Student: The target is the MvaT DNA-binding domain-containing protein.

Target sequence: MSIVHEYRNTESEIERLQQHLEKLKGSEQLQKELEFEKKLRDLMEKHQKSLRDVISLLDPDSKLKGQVTSGQADSRRKPRQLKTYKNPHNGEVIETKGGNHTGLKAWKAEYGAEVVDSWLQ

Starting binder: SVEFILELAEISIDYPDDERLRRQIIDAIDQVESGSGARRALRRLMRLILIVLRAFMRKMGLHQ

Computed backbone of the complex, before any changes:
């Protein structure tokens, strides 16, 4: 009972320690992400800039097709996914976070809202 | 605006797991601060920061 049980118990302990080590590694990566987010947020508040202002500053050749977000402080509840509509008649693409896009309104007026909704990619 | 970019670069040094990218950011900061070829170095620094920021947004956005 002695040596065989000790061997099995040692194997189990090694396995638990390995699992604990992996959990600690995951926690370190999370801490780095949270730390960067905090520093970025603090810096943006110090200079009174939004995340969109920062991206526009860093990438002046932005490929956003004249899409204008209101530029107000973003809501915590805003959807983060962009909706992409592709018009099969002329090949134009509109990306928007909501339905209040001027170009999308024009398409809905021309082709009907139901048809334009079917173009959602 | 140069000051903001330099501050943003400094917080971006420790975030990526890419040591080559980190070294490139440090080198670009030094070039901007030295004044030699500063406009080119600033453009490079802005591109490097954008890579870091896109990686961060991808991790936060794709997981939500």
């Amino acid at each position: 009972m002695s040596i065989v049980h000790e061997y099995r118990n040692t194997e189990s302990e090694i396995e638990r320690l390995q699992q604990h080590l992996e959990k600690l590694k995951g926690s370190e990566q999370l801490q780095k992400e949270l730390e960067f987010e905090k520093k970025l947020r603090d810096l943006m508040e110090k200079h009174q800039k939004s995340l969109r202002d920062v991206i526009s500053l860093l990438d002046p050749d932005s490929k956003l097709k004249g899409q204008v977000t209101s530029g107000q402080a973003d809501s915590r509840r805003k959807p983060r996914q962009l909706k992409t509509y592709k018009n099969p008649h002329n090949g134009e693409v509109i990306e928007t976070k909501g339905g209040n896009h001027t170009g999308l309104k024009a398409w809905k007026a021309e082709y009907g809202a139901e048809v334009v909704d079917s173009w959602l990619q | 605006s140069v000051e903001f970019i330099l501050e943003l670069a400094e917080i971006s040094i420790d975030y990526p797991d890419d040591e080559r990218l980190r070294r490139q950011i440090i080198d670009a900061i030094d070039q901007v601060e030295s004044g030699s070829g500063a406009r080119r170095a600033l453009r490079r620094l802005m591109r490097l920061i954008l890579i870091v920021l896109r990686a961060f947004m991808r991790k936060m956005g794709l997981h939500q």

Tutor: Every structure and every change in binding here is computed by a model, not measured.

Student: What do the binder mutations E7A, I11T and R54A do together?

Tutor: Predicted affinity is far lower. In the starting binder, E7 forms a salt bridge with target K46 and a hydrogen bond to H47, I11 rests against target F36, K39 and L40, and R54 pairs with target D59. Alanine cannot make those polar bonds, and threonine brings a hydroxyl to a largely oily patch. The mutant cannot be placed reliably, so no single cause stands out. The start remains the incumbent, the best design so far.

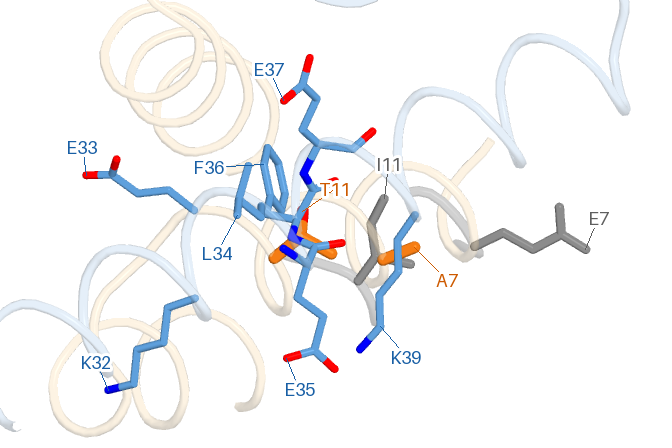
I11T and E7A, laid onto the earlier pose near target F36 and K39, with old side chains gray, new ones orange and target residues blue. Each close-up shows one of several predicted models, with close polar atoms joined by dashes; the text follows the consensus of the predictions, so the two can differ.

Student: What about I11Y, M46F and L50F?

Tutor: Computed binding goes down sharply, again with no dependable pose. Binder M46 and L50 originally both lie against target L58, with L50 also reaching D59. Aromatic rings there and at position 11 may be too bulky for the helices to sit together, though that is an inference.

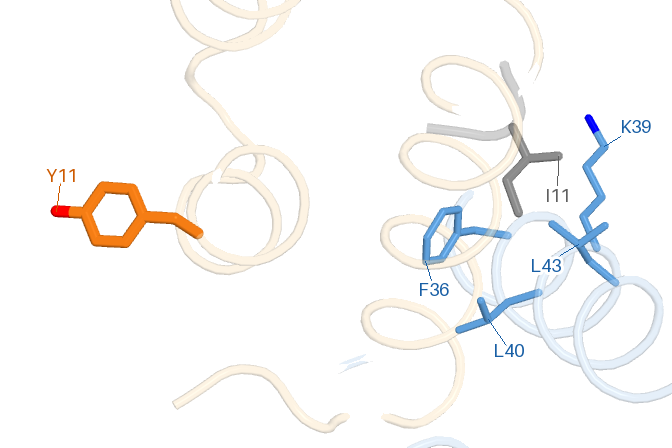
I11Y, laid onto the earlier pose beside target F36, K39, L40 and L43.

Student: And Q24E with D30R?

Tutor: This pair is predicted to improve binding, and the mutant becomes the incumbent. Q24, in the binder's second helix, has no lasting contact, whereas E24 hydrogen bonds to target H89 and W119 and leans on V115. A carboxylate is a good acceptor for those ring NH groups. Binder R20, R40 and R44 also gain contacts with target Y111, Q121 and P88, respectively, while binder L8 leaves target L58. Position 30 has no steady partner before or after, so E24 is the likelier contributor, but the two are not tested apart.

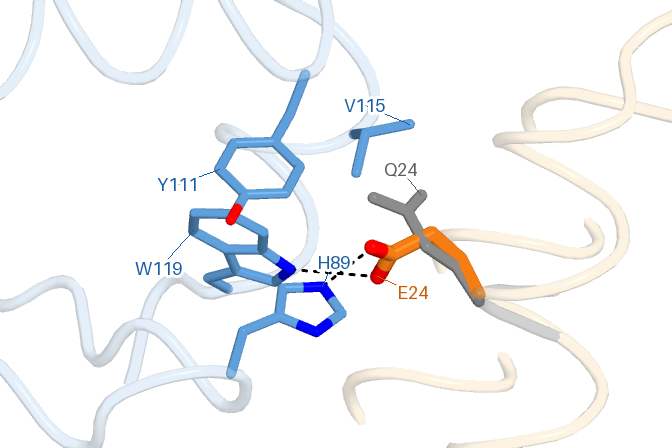
Q24E among target H89, Y111, V115 and W119, with the old binder laid onto the new pose.

Student: Building on that, how do F4M and M46R fare?

Tutor: Predicted affinity is about the same, so neither is kept. In the binder's first helix, F4 touches target L43, H47, K49, V54 and L57. The slimmer methionine gives up L43 and V54, but binder I11 and L8 pick them up, which may compensate. In the third helix, R46 still meets target L58, plausibly through the hydrocarbon stretch of its side chain.

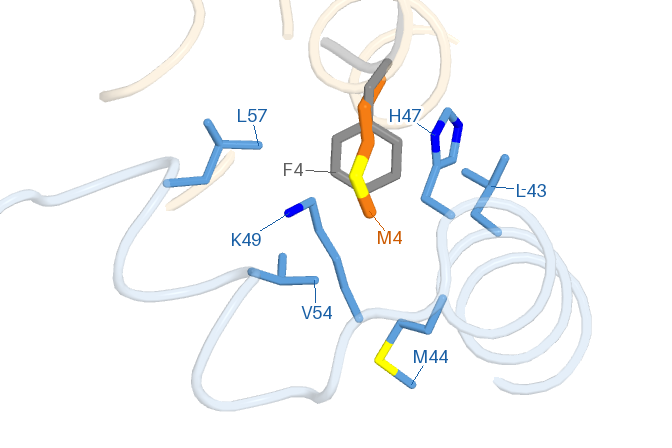
F4M beside target L43, H47, K49, V54 and L57.

Student: Suppose G37N joins F4M and M46R.

Tutor: Computed binding stays level with the incumbent. Position 37 lies in a binder loop, where neither glycine nor asparagine holds on to the target. The other two mutations repeat the contacts just described.

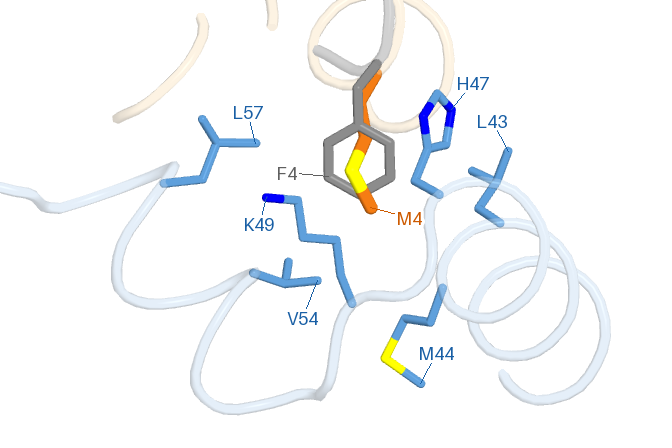
F4M in the mutant carrying G37N, with target L43, H47 and V54.

Student: How about F4M and M46R with K59R?

Tutor: There is no real change in predicted affinity. Binder residue 59, in the third helix, lies against target E33 as either lysine or arginine, both long and positive. Binder R46 now reaches target P60 as well as L58, without evident benefit.

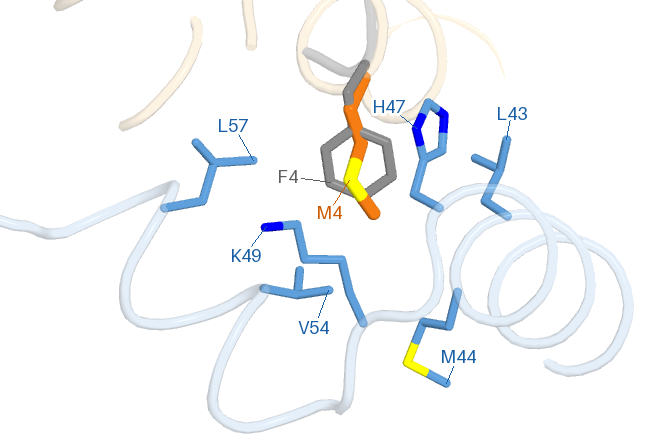
F4M in the mutant carrying M46R and K59R, with target H47, K49 and L57.

Student: What happens with I11E and R47M?

Tutor: They are predicted to impair binding severely. Binder E11 makes a salt bridge with target K39 but loses isoleucine's contacts with F36 and L40. Binder R47 lies along target S118 and L120 and hydrogen bonds to the L120 backbone; methionine keeps none of this. Binder R40 and V52 also let go of target Q121 and F36. The new charge pair apparently cannot repay these losses, though either mutation could dominate.

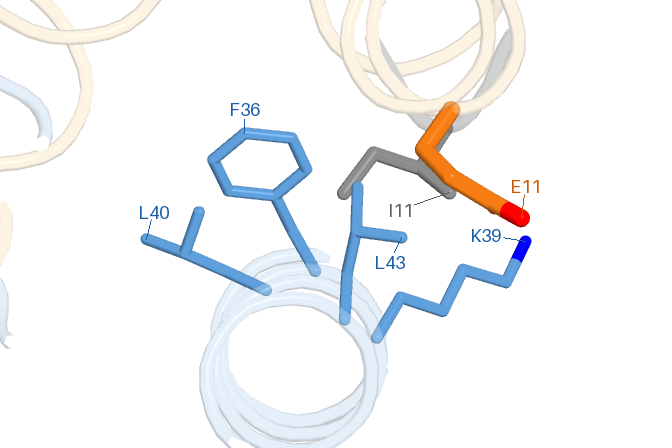
I11E facing target F36, K39, L40 and L43.

Student: And if F4M and M46R come with I49T?

Tutor: Computed binding is essentially unchanged, and the incumbent stays. Binder T49 touches target L58 as I49 does. Threonine shares isoleucine's branching and retains a methyl group, which may be enough at this spot in the third helix.

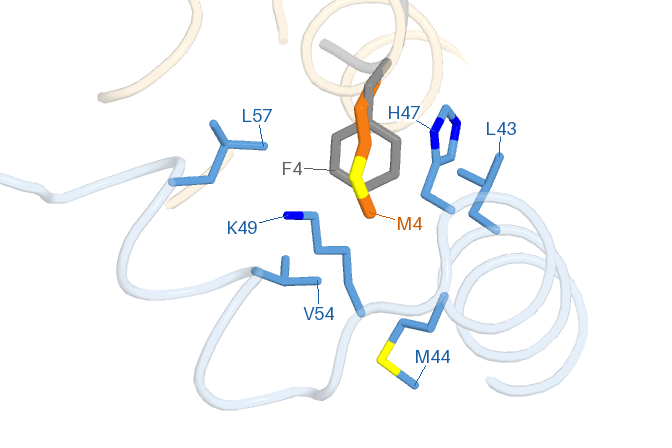
F4M in the mutant carrying I49T, near target L43, V54 and L57.

Student: What comes of F4Y, E7S and F56N?

Tutor: Predicted affinity is lower. Binder Y4 keeps the same neighbours as phenylalanine. S7 still touches target L43 but, short and uncharged, loses the bonds to K46 and H47. Binder N56 retains target F36 but not E37, and binder M57 comes away from target I55. The contacts point toward positions 7 and 56, without separating them.

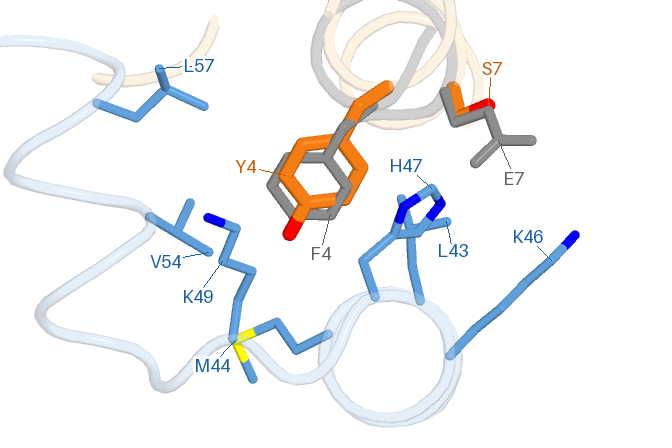
F4Y and E7S with target L43, K46, H47 and V54.

Student: What do I29K and K59R give?

Tutor: Predicted binding holds about steady. Binder position 29 has no regular partner either way. Here R59 adds a salt bridge to target E33, binder Y15 gains a hydrogen bond to that same glutamate while leaving target K32, and binder F56 reaches target L40. These shifts bring no net advantage.

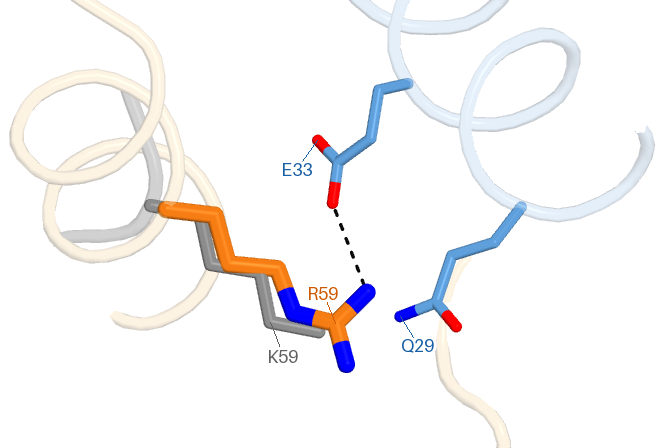
K59R next to target Q29 and E33.

Student: How does the mutant with L21E and I49S do?

Tutor: Its computed binding goes down. Binder L21 only grazes target V115, and E21 loses even that. Nearby, binder R20 comes off target Y111, and E24 loses its hydrogen bond to target H89. Binder R22 also ends up near the similarly charged target K32, so the second helix may be unsettled. S49 still touches target L58, but offers less nonpolar surface than isoleucine or threonine. Either mutation could be responsible.

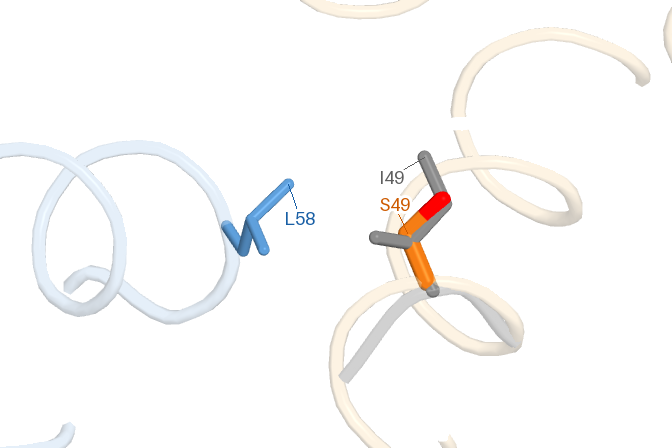
I49S beside target L58.

Student: What about E7W, E24Y and Q31F?

Tutor: Predicted affinity is much lower, and no trustworthy pose emerges. The mutant removes both the glutamate that engages target K46 and H47 and the one that engages target H89 and W119. Large neutral rings are probably poor substitutes for those carboxylates. Binder Q31 only brushes target P88, and what phenylalanine does there is unknown.

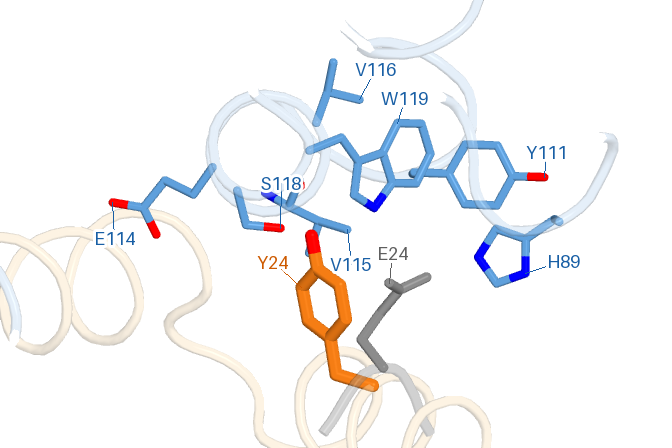
E24Y, laid onto the earlier pose near target H89, V115 and W119.

Student: And F4M with just K59R?

Tutor: Computed binding is much the same. Binder M4 again hands target L43 and V54 over to binder I11 and L8, and R59 forms a salt bridge with target E33. Both mutations look tolerated, but the incumbent stands.

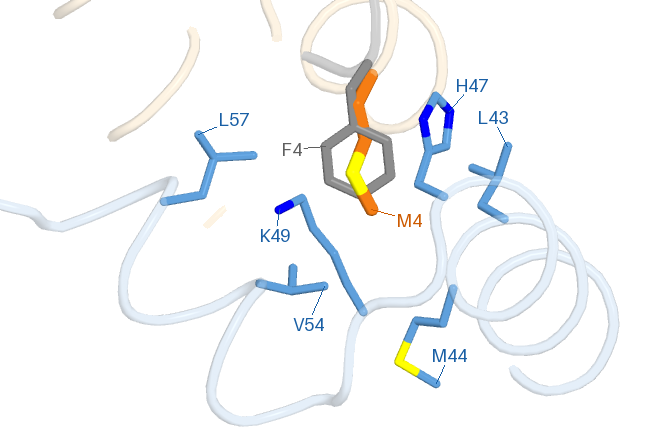
F4M in the double mutant with K59R, beside target L43, H47 and V54.

Student: What if F4M and M46R are combined with P16V?

Tutor: Computed binding goes up, and all three join Q24E and D30R in a new incumbent. Since F4M with M46R is neutral, P16V appears to make the difference in this background. Yet this binder loop position has no stable target contact as proline or valine. Instead, binder E3 gains a salt bridge with target K46 and a contact with H47, while I11 again reaches target L43. Removing proline's backbone constraint may let the first helix settle differently, but the contacts do not establish that.

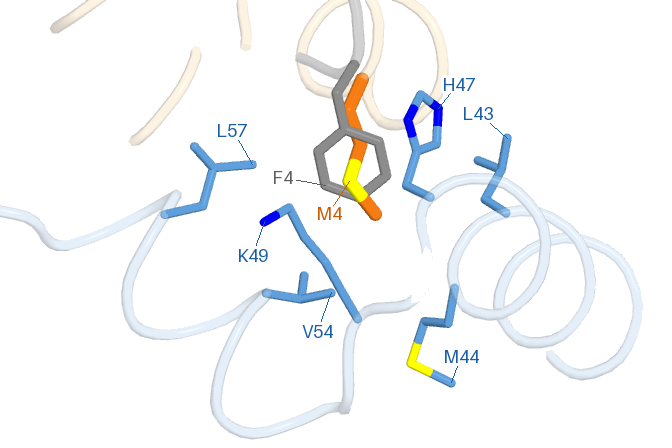
F4M in the mutant carrying P16V, with target L43, H47, K49 and L57.

Student: From there, what do D17F, D27P and R40I do?

Tutor: They are predicted to impair binding. D17, in the binder's loop, has a salt bridge with target K32; phenylalanine merely rests against K32 and Q29. I40 cannot make arginine's hydrogen bond to target Q121 and scarcely reaches it. P27 loses a faint contact with target H89, and proline may distort the second helix. Hydrogen bonds from binder Y15 to target E33 and from binder R20 to the target's E110 backbone also disappear.

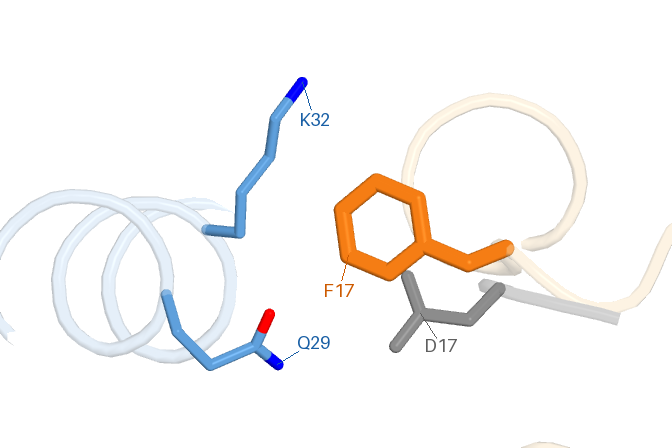
D17F alongside target Q29 and K32.

Student: How about R40Y and R44A?

Tutor: Predicted affinity hardly moves, so they are not adopted. Binder Y40 trades the hydrogen bond for packing against target K86 as well as Q121. A44 leaves target P88 and just skims S118, while binder R43 comes against Q121. Neither original arginine seems essential when these other contacts form.

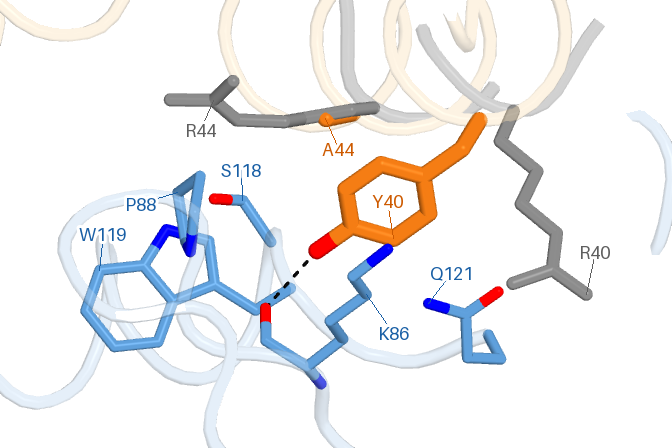
R40Y and R44A near target K86, P88, S118 and Q121.

Student: And I11A, S12A and I29K?

Tutor: Computed binding is comparable to the incumbent's. Binder A11 keeps target F36 and K39 but loses L40 and L43, and binder M4 takes up L43. Position 12 still only grazes F36, and position 29 remains without a partner. So isoleucine's bulk looks dispensable here. If position 11 contributes to the earlier losses, polarity or excess size is the likelier reason.

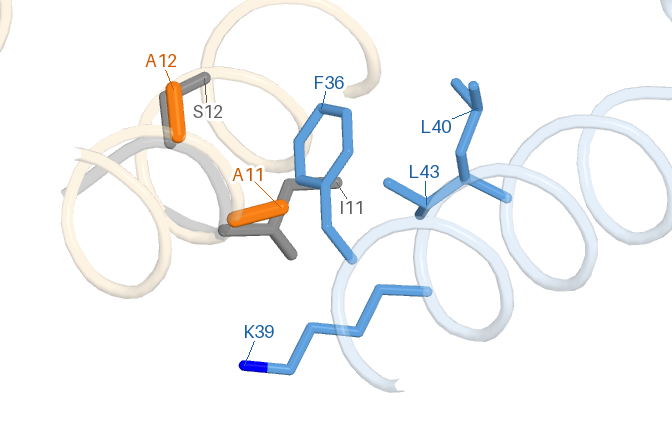
I11A and S12A opposite target F36, K39, L40 and L43.

Student: Which design is best overall?

Tutor: The one carrying F4M, P16V, Q24E, D30R and M46R. Its predicted affinity is far higher than the start's, with moderate confidence in the modelled interface.

Final binder: SVEMILELAEISIDYVDDERLRREIIDAIRQVESGSGARRALRRLRRLILIVLRAFMRKMGLHQ

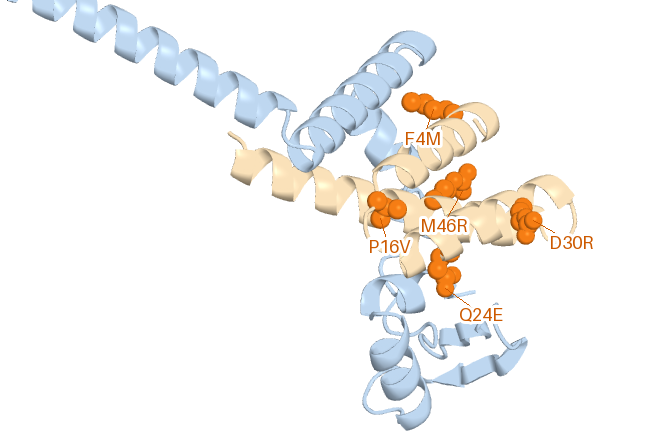
The whole final complex, with the target pale blue, the binder pale orange and side chains that differ from the start as orange spheres.

Student: What does this target want from a binder?

Tutor: The predictions favor nonpolar packing bordered by matched polar groups. Binder positions 4, 5, 8, 11, 49, 50, 53, 56 and 57 cover the target's hydrophobic residues from F36 to L58. Position 4 accepts phenylalanine or methionine, 11 isoleucine or alanine, and 49 isoleucine or threonine. At 46, the long chain of either methionine or arginine serves.

Around that core, they favor binder acids at 3 and 7 for target K46 and H47, at 17 for target K32, and at 24 for target H89 and W119. Arginine suits 47, facing the target's L120 backbone and D61, and either lysine or arginine suits 59, facing target E33. Valine is preferred to proline at 16, at least alongside M4 and R46.

The predictions disfavor mutants that remove E7, D17, E24 or R47, put polar or bulky residues at 11, make 21 or 56 polar, or introduce proline into the second helix. Each of those mutations comes with others, so these warnings are firmer for the combinations than for any one position.